# Mutating a nanobody against a Paraburkholderia helix-turn-helix protein

The target, a helix-turn-helix domain-containing protein from Paraburkholderia: MGIGDRLKEERVRLGYTQPDFAALVGASKSSLIRWEAGTKSPDIAHLAEWSTVGLDVLYVATGTRSQPLESTLTKEEEVLLDNYRHSAPEDQAVVRRTASAVAKPRKRSSAA

The starting nanobody: EVQLVESGGGLVQAGGSLRLSCVASGISLANSNMAWYRQPPGNERDWVATINSEKTYYADSVKGRFTVSRDNAKNTLYLQMNSLEPEDTATYYCWDFKISIWGQGTLVTVSS

Here is the predicted structure of the unmutated complex.
Amino acid sequence: MGIGDRLKEERVRLGYTQPDFAALVGASKSSLIRWEAGTKSPDIAHLAEWSTVGLDVLYVATGTRSQPLESTLTKEEEVLLDNYRHSAPEDQAVVRRTASAVAKPRKRSSAA
Amino acid sequence: EVQLVESGGGLVQAGGSLRLSCVASGISLANSNMAWYRQPPGNERDWVATINSEKTYYADSVKGRFTVSRDNAKNTLYLQMNSLEPEDTATYYCWDFKISIWGQGTLVTVSS
């Protein structure tokens, strides 16, 4: 899987059409088509602009995904998640309800 | 509710200038990736200009003649169109890449 294939994969994951994705970085639809086909590659500056809407630049360039935000979990958080994933669905529901019941509300606008 | 309302269109002679406005409500434009598109009579919508964080991009056909900008205090996106040509005749739309909403558009007619 080449750079062009990974670029297309990221565009689709982010939910953009080819024309709109190209427009984000000031490129033509034709340029993006060629970049996704692998006959040309976008500039580093294009990747930098797409990163502002969530494109994984490391993945597109190298095939190695960037570390997700949850990868900064503490050891205790990793153990908790692992135990949850290995629990039966009905027990997972209990865990989710318990977490929700003890969690403090986060700041957010009720109008949003 | 989120709305985008374009205005400032009209009839203008070739070589003239217009400034289009797009007023947003229900969302802040301050950090939004925004664009202007246009739809010539009987044709599909074409990308015109993009404004991201600190960068602007232009389609080749308008580069040097059009300038996109925004006023965060008024929550308004602008398109300054200079040296207008009959080929610029179209309904102009503003677009927010995140919320994917079109306004009603504003008609620009450039006579020779």

The site is a largely helical patch where the target's Ala23, Leu24, Val25 and Gly26 form a nonpolar strip, flanked by Tyr16 and the acidic Asp20 and Glu49. Structures and outcomes here are all computational predictions, with nothing measured at the bench. Numbering runs sequentially along each chain, without an antibody scheme.

The binder starts with Trp47 of the framework, Tyr57 of CDR2 and Phe97 of CDR3 lying against the strip, and Asn33 of CDR1 touching target Leu24. Its Tyr37 hydrogen-bonds to target Asp20, its Thr50 to the Ala23 backbone, and its Asn52 to Glu49 and the Leu24 backbone.

## Tyr57 to Lys, Phe97 to Trp

This candidate scores far below the starting design. Binder Tyr57 had rested on target Val25, Gly26 and Glu49, and binder Phe97 on Tyr16, Asp20, Ala23 and Leu24. The mutant cannot be placed reliably, so losing one ring and enlarging the other are both plausible causes.

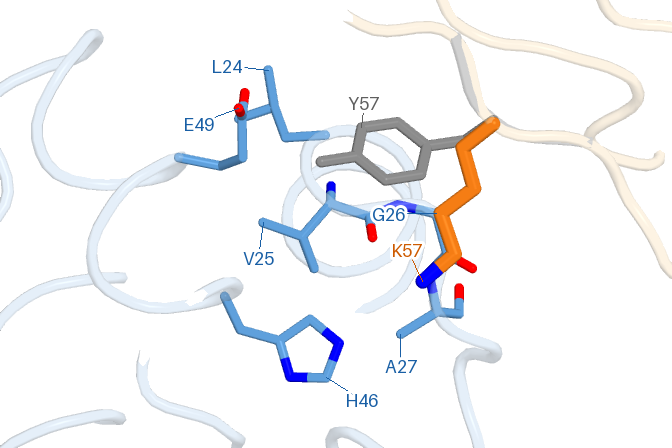
Tyr57 to Lys overlaid near target Val25, Gly26 and Glu49, with the old side chain gray, the new one orange and target residues blue. Only one of the repeated predictions is pictured each time, with dashes for its possible hydrogen bonds; the description keeps to bonds found in a majority of the models.

## Asn52 to Ala, Tyr57 to Asn, Phe97 to Tyr

Together these score far below the start, and no dependable pose emerges. Alanine has no side-chain group for hydrogen bonds to target Leu24 and Glu49, asparagine offers less packing surface than Tyr57, and tyrosine at 97 brings a hydroxyl to a partly nonpolar contact. Any of these could contribute.

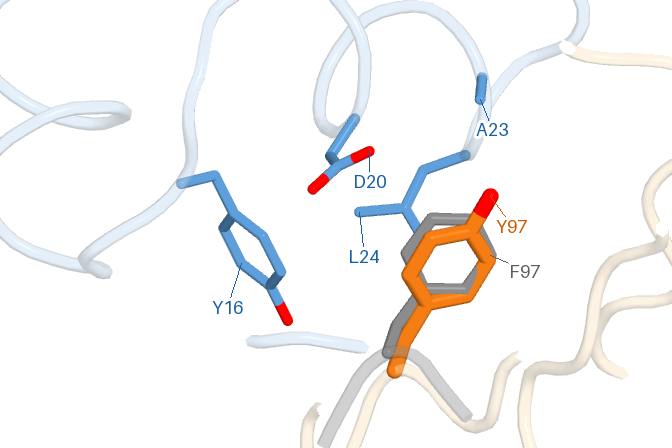
Phe97 to Tyr overlaid near target Tyr16, Asp20, Ala23 and Leu24.

## Asn52 to Thr, Tyr57 to Gly, Lys98 to Arg

The result scores below the start, which remains the running best. Binder Lys98 had no stable contact to lose, whereas glycine removes the entire ring that covered target Val25 and Gly26. That is a likely cost, though the new arrangement is too uncertain to confirm it.

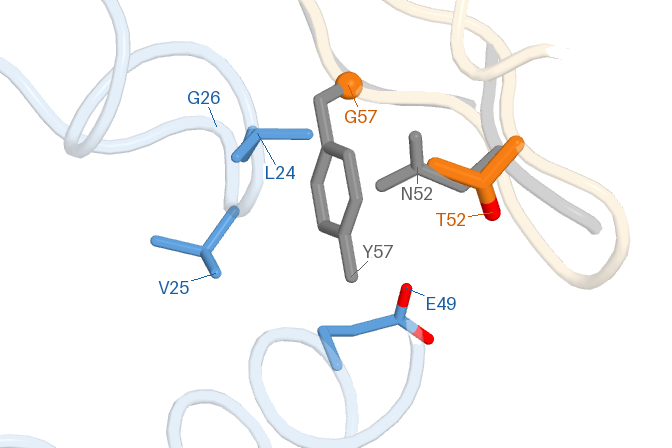
Tyr57 to Gly and Asn52 to Thr overlaid near target Leu24, Val25, Gly26 and Glu49.

## Tyr57 to Trp, Phe97 to Tyr

This pair scores far below the running best. Both binder positions stay aromatic, yet no convincing complex is predicted. Ring size or polarity therefore seems to matter at one or both of these contacts with the strip.

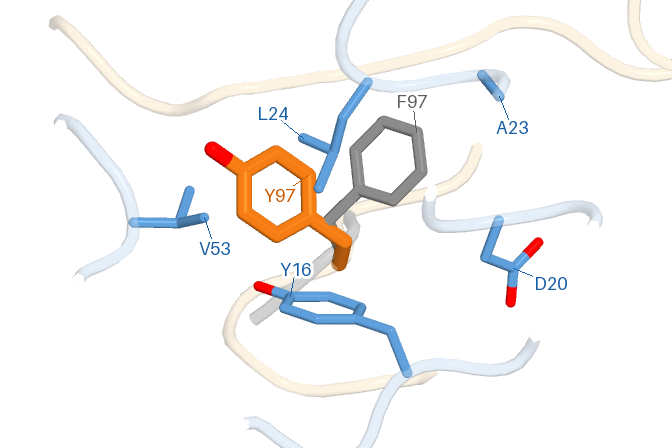
Phe97 to Tyr superposed beside target Tyr16, Ala23, Leu24 and Val53.

## Asn33 to Phe, Lys55 to Tyr, Tyr57 to Lys

With these mutations the nanobody scores far below the running best. Its Asn33 had touched target Leu24, and its Lys55, in CDR2, only grazed Glu49. New rings at those positions may fail to make up for Tyr57 or may be disruptive themselves; without a trustworthy pose, the question stays open.

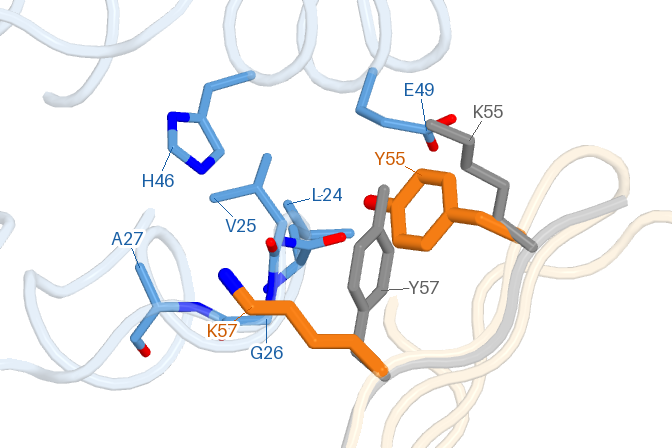
Tyr57 to Lys and Lys55 to Tyr overlaid near target Val25, Gly26 and Glu49.

## Asn52 to Thr, Ile99 to Arg, Ser100 to Gln

This candidate scores far above the start and becomes the running best, carrying all three mutations forward. Binder Thr52 gives up the bond to the target's Leu24 backbone but keeps the one to Glu49 and now packs against that residue. In CDR3, where Ser100 had no lasting contact, the longer Gln100 hydrogen-bonds to the backbone of target Leu14 and lies against Tyr16. Binder Arg99, like the isoleucine before it, has no consistent partner.

Elsewhere, binder Asn33 trades packing on Leu24 for a hydrogen bond to the target's own Thr52, and binder Phe97 meets Tyr16 through a backbone hydrogen bond instead of packing. Glutamine's reach is an attractive explanation for the gain, but no candidate isolates it.

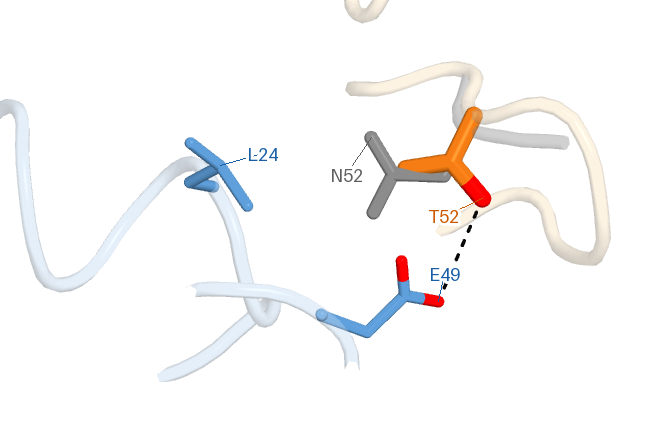
Asn52 to Thr overlaid near target Leu24 and Glu49.

## Thr50 to Leu, Gln100 to Phe

The double mutant scores far below the new running best, and its placement is unresolved. Binder Thr50 and Gln100 had hydrogen-bonded to the target backbone at Ala23 and Leu14 respectively. Neither nonpolar side chain can do that, which suggests at least one of these anchors matters.

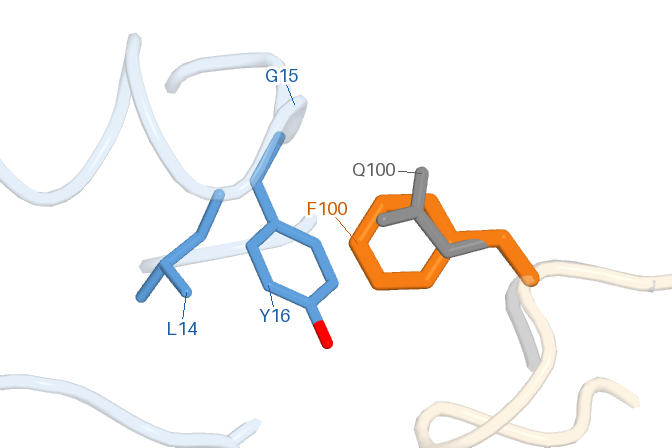
Gln100 to Phe overlaid near target Leu14, Gly15 and Tyr16.

## Thr52 to Gln, Lys55 to Leu, Tyr57 to Trp

These CDR2 mutations score far below the running best. Binder Thr52 and Tyr57 had both hydrogen-bonded to target Glu49, with Lys55 close by. Larger residues at 52 and 57 may crowd that arrangement, although there is no credible pose to inspect.

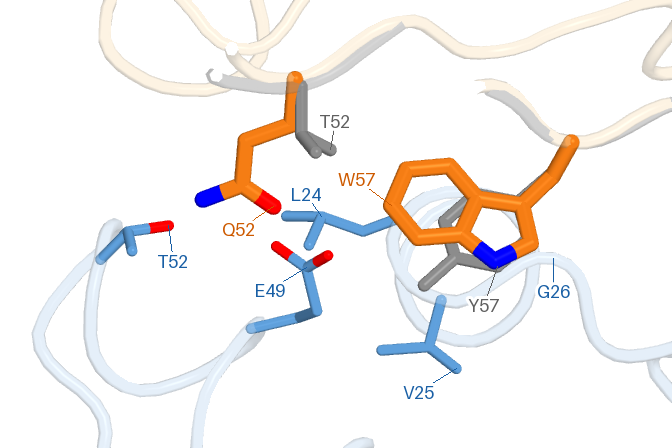
Tyr57 to Trp and Thr52 to Gln overlaid near target Val25, Gly26 and Glu49.

## Thr52 to Arg, Phe97 to Tyr

Here the candidate scores far below the running best and finds no clear position on the target. Arginine could in principle pair with target Glu49, but it is much longer than the threonine that already reaches it. The hydroxyl added at binder 97, near target Ala23 and Leu24, is equally suspect.

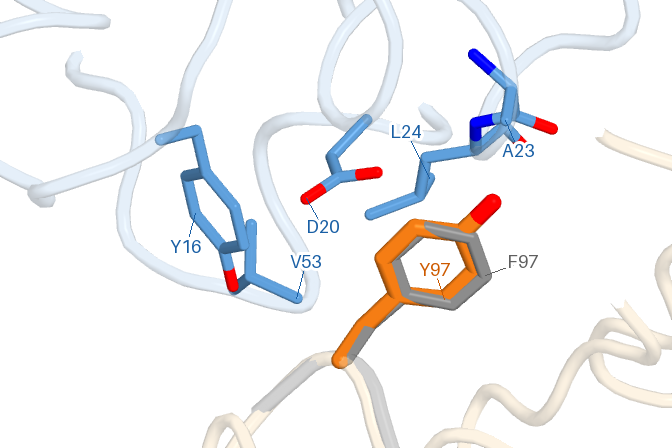
Phe97 to Tyr overlaid beside target Tyr16, Asp20, Ala23 and Leu24.

## Thr52 to His, Phe97 to Trp

This combination scores far below the running best. It adds bulk both where binder Thr52 met target Glu49 and where Phe97 met Ala23 and Leu24. Poor fit is a reasonable guess, but the new contacts cannot be assigned.

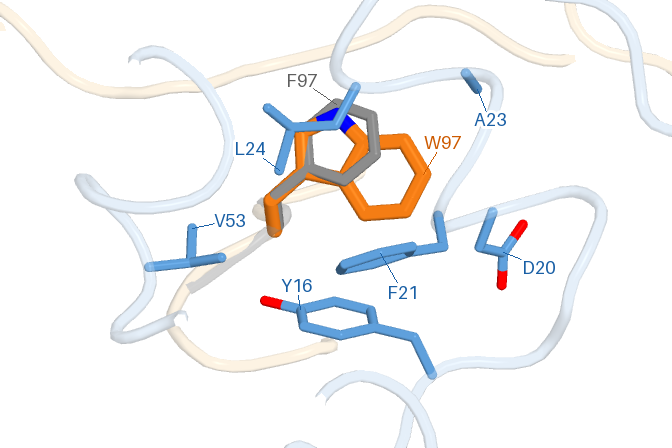
Phe97 to Trp overlaid near target Tyr16, Phe21, Ala23 and Leu24.

## Asn33 to Pro, Ser53 to Pro

The two prolines score above the running best, and both are carried forward. Binder Pro33 exchanges the hydrogen bond to target Thr52 for packing against Leu24 and Val53, nonpolar partners that suit its ring. Binder position 53, in CDR2, has no persistent target contact before or after. Proline there may stiffen the loop, so the gain could come from packing, rigidity or both.

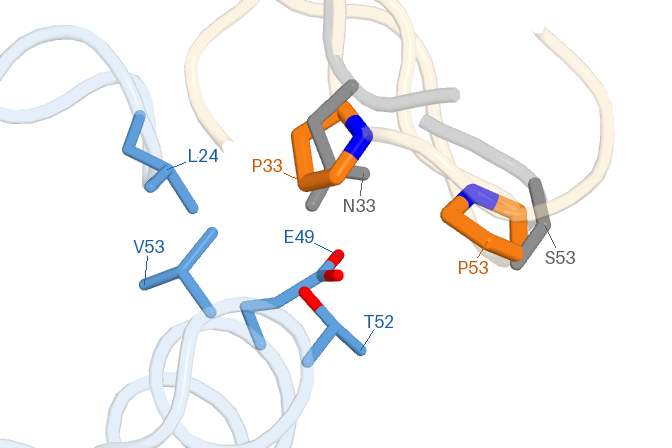
Asn33 to Pro and Ser53 to Pro with target Leu24, Glu49, Thr52 and Val53.

## Lys55 to His, Trp95 to His, Lys98 to His

The three histidines score below the proline-bearing running best. Where the lysines made only glancing contacts, binder His55 hydrogen-bonds to target Glu49, and His98 bonds to the backbone of target Thr52 and packs against Val53. In CDR3, His95 skims target Asp20 as tryptophan did.

Binder Phe97 gains packing on Asp20, but Pro33 loses its contact with target Val53. That loss, or removing the large tryptophan, may outweigh the new bonds; the contacts alone do not explain the drop.

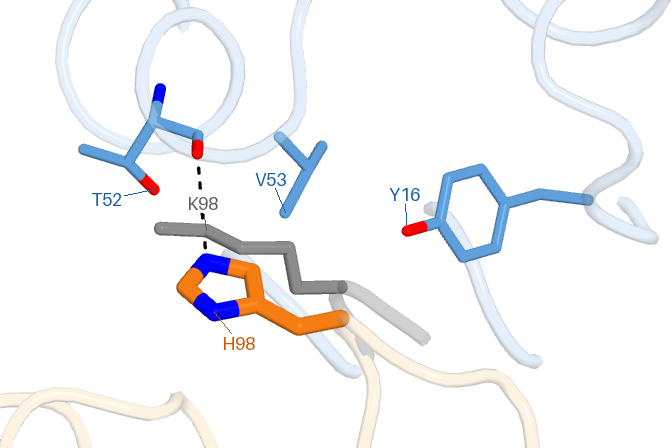
Lys98 to His with target Tyr16, Thr52 and Val53.

## Glu54 to Asn, Tyr57 to Arg, Lys98 to Thr

This set scores below the running best. In CDR2, binder Asn54 packs against and hydrogen-bonds to target Glu49, which Glu54 hardly reached. Arg57 still covers target Val25 and Gly26, bonds to the Val25 backbone, and meets Glu49 with packing and a salt bridge in place of tyrosine's hydrogen bond. Binder Thr98 stays peripheral. These contacts look favorable and leave the decline unexplained, though stripping water from charged groups can be costly.

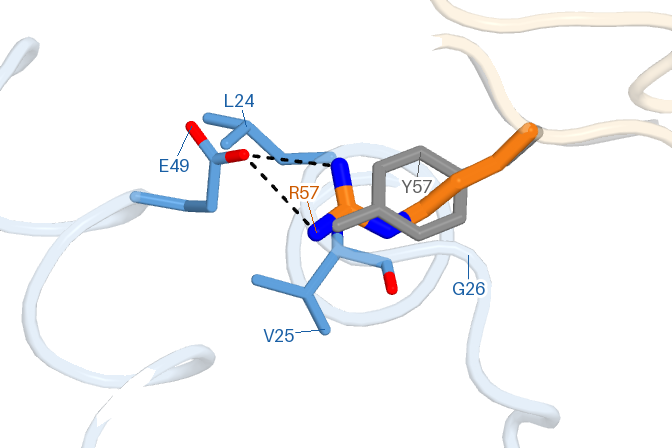
Tyr57 to Arg with target Leu24, Val25, Gly26 and Glu49.

## Thr52 to Phe, Lys55 to Arg, Phe97 to Asn

The triple mutant scores far below the running best, with no reliable model of the complex. Phenylalanine at binder 52 lacks a hydroxyl for target Glu49, while asparagine at 97 offers a small polar group to Ala23 and Leu24. Both look chemically mismatched, and the effect of Arg55 cannot be separated from theirs.

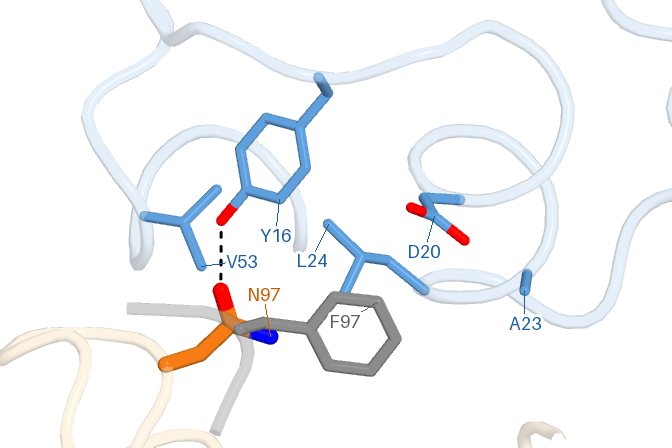
Phe97 to Asn with target Tyr16, Asp20, Ala23 and Leu24.

## Thr50 to Leu, Tyr57 to Arg

These two score far below the running best and leave the pose undetermined. Arg57 was compatible with a defined complex earlier, so suspicion falls more on Leu50. It removes the binder's hydrogen bond to the target's Ala23 backbone and may be too bulky beside Leu24.

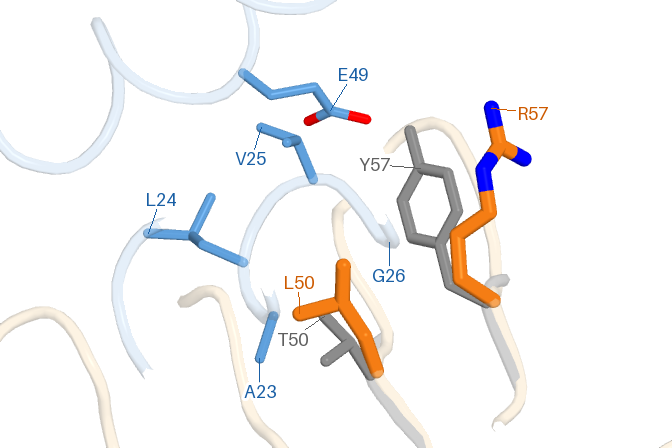
Tyr57 to Arg and Thr50 to Leu overlaid near target Ala23, Leu24, Val25 and Glu49.

## Glu54 to Asp, Tyr57 to Val, Gln100 to Asp

This candidate scores far below the running best, and its contacts cannot be read with confidence. Binder position 54 stays acidic near target Glu49, and valine lacks both tyrosine's ring and its hydroxyl. Aspartate at 100 is shorter than glutamine and cannot donate a side-chain hydrogen bond to the target's Leu14 backbone, so both flanks of the interface may suffer.

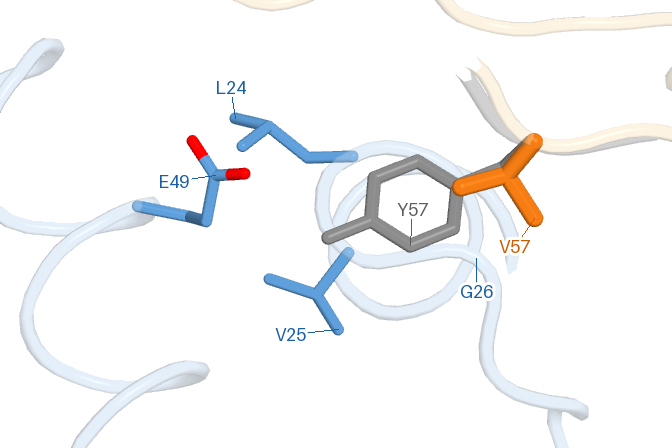
Tyr57 to Val overlaid near target Leu24, Val25, Gly26 and Glu49.

## The final design and what the target wants

The overall best combines Asn33 to Pro, Asn52 to Thr, Ser53 to Pro, Ile99 to Arg and Ser100 to Gln. It scores far above the start, and its interface is predicted with moderate confidence.

Final sequence: EVQLVESGGGLVQAGGSLRLSCVASGISLANSPMAWYRQPPGNERDWVATITPEKTYYADSVKGRFTVSRDNAKNTLYLQMNSLEPEDTATYYCWDFKRQIWGQGTLVTVSS

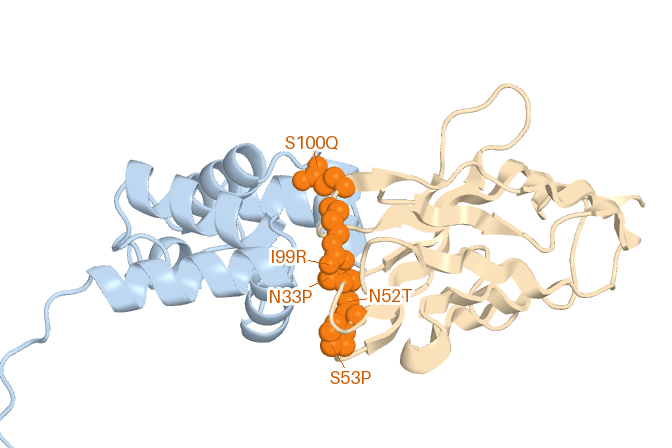
The final complex, target pale blue and binder pale orange, with side chains that differ from the start as orange spheres.

The predictions favor a binder that covers the target's Ala23 to Gly26 strip with Trp47, Tyr57 and Phe97, and sets a compact nonpolar Pro33 against target Leu24 and Val53. Around this core they favor well-placed polar groups: binder Thr50 and Gln100 for the target backbone at Ala23 and Leu14, binder Thr52 and Tyr57 for Glu49, and framework Tyr37 and Arg45 for a hydrogen bond and a salt bridge to Asp20.

They disfavor replacing binder Tyr57 or Phe97, even with other aromatics, putting bulky residues at 50 or 52, and exchanging Gln100 for phenylalanine or aspartate. Extra polar contacts with target Glu49 are no guarantee of better predicted binding. Because every candidate changes several residues, each of these preferences remains an inference from combinations.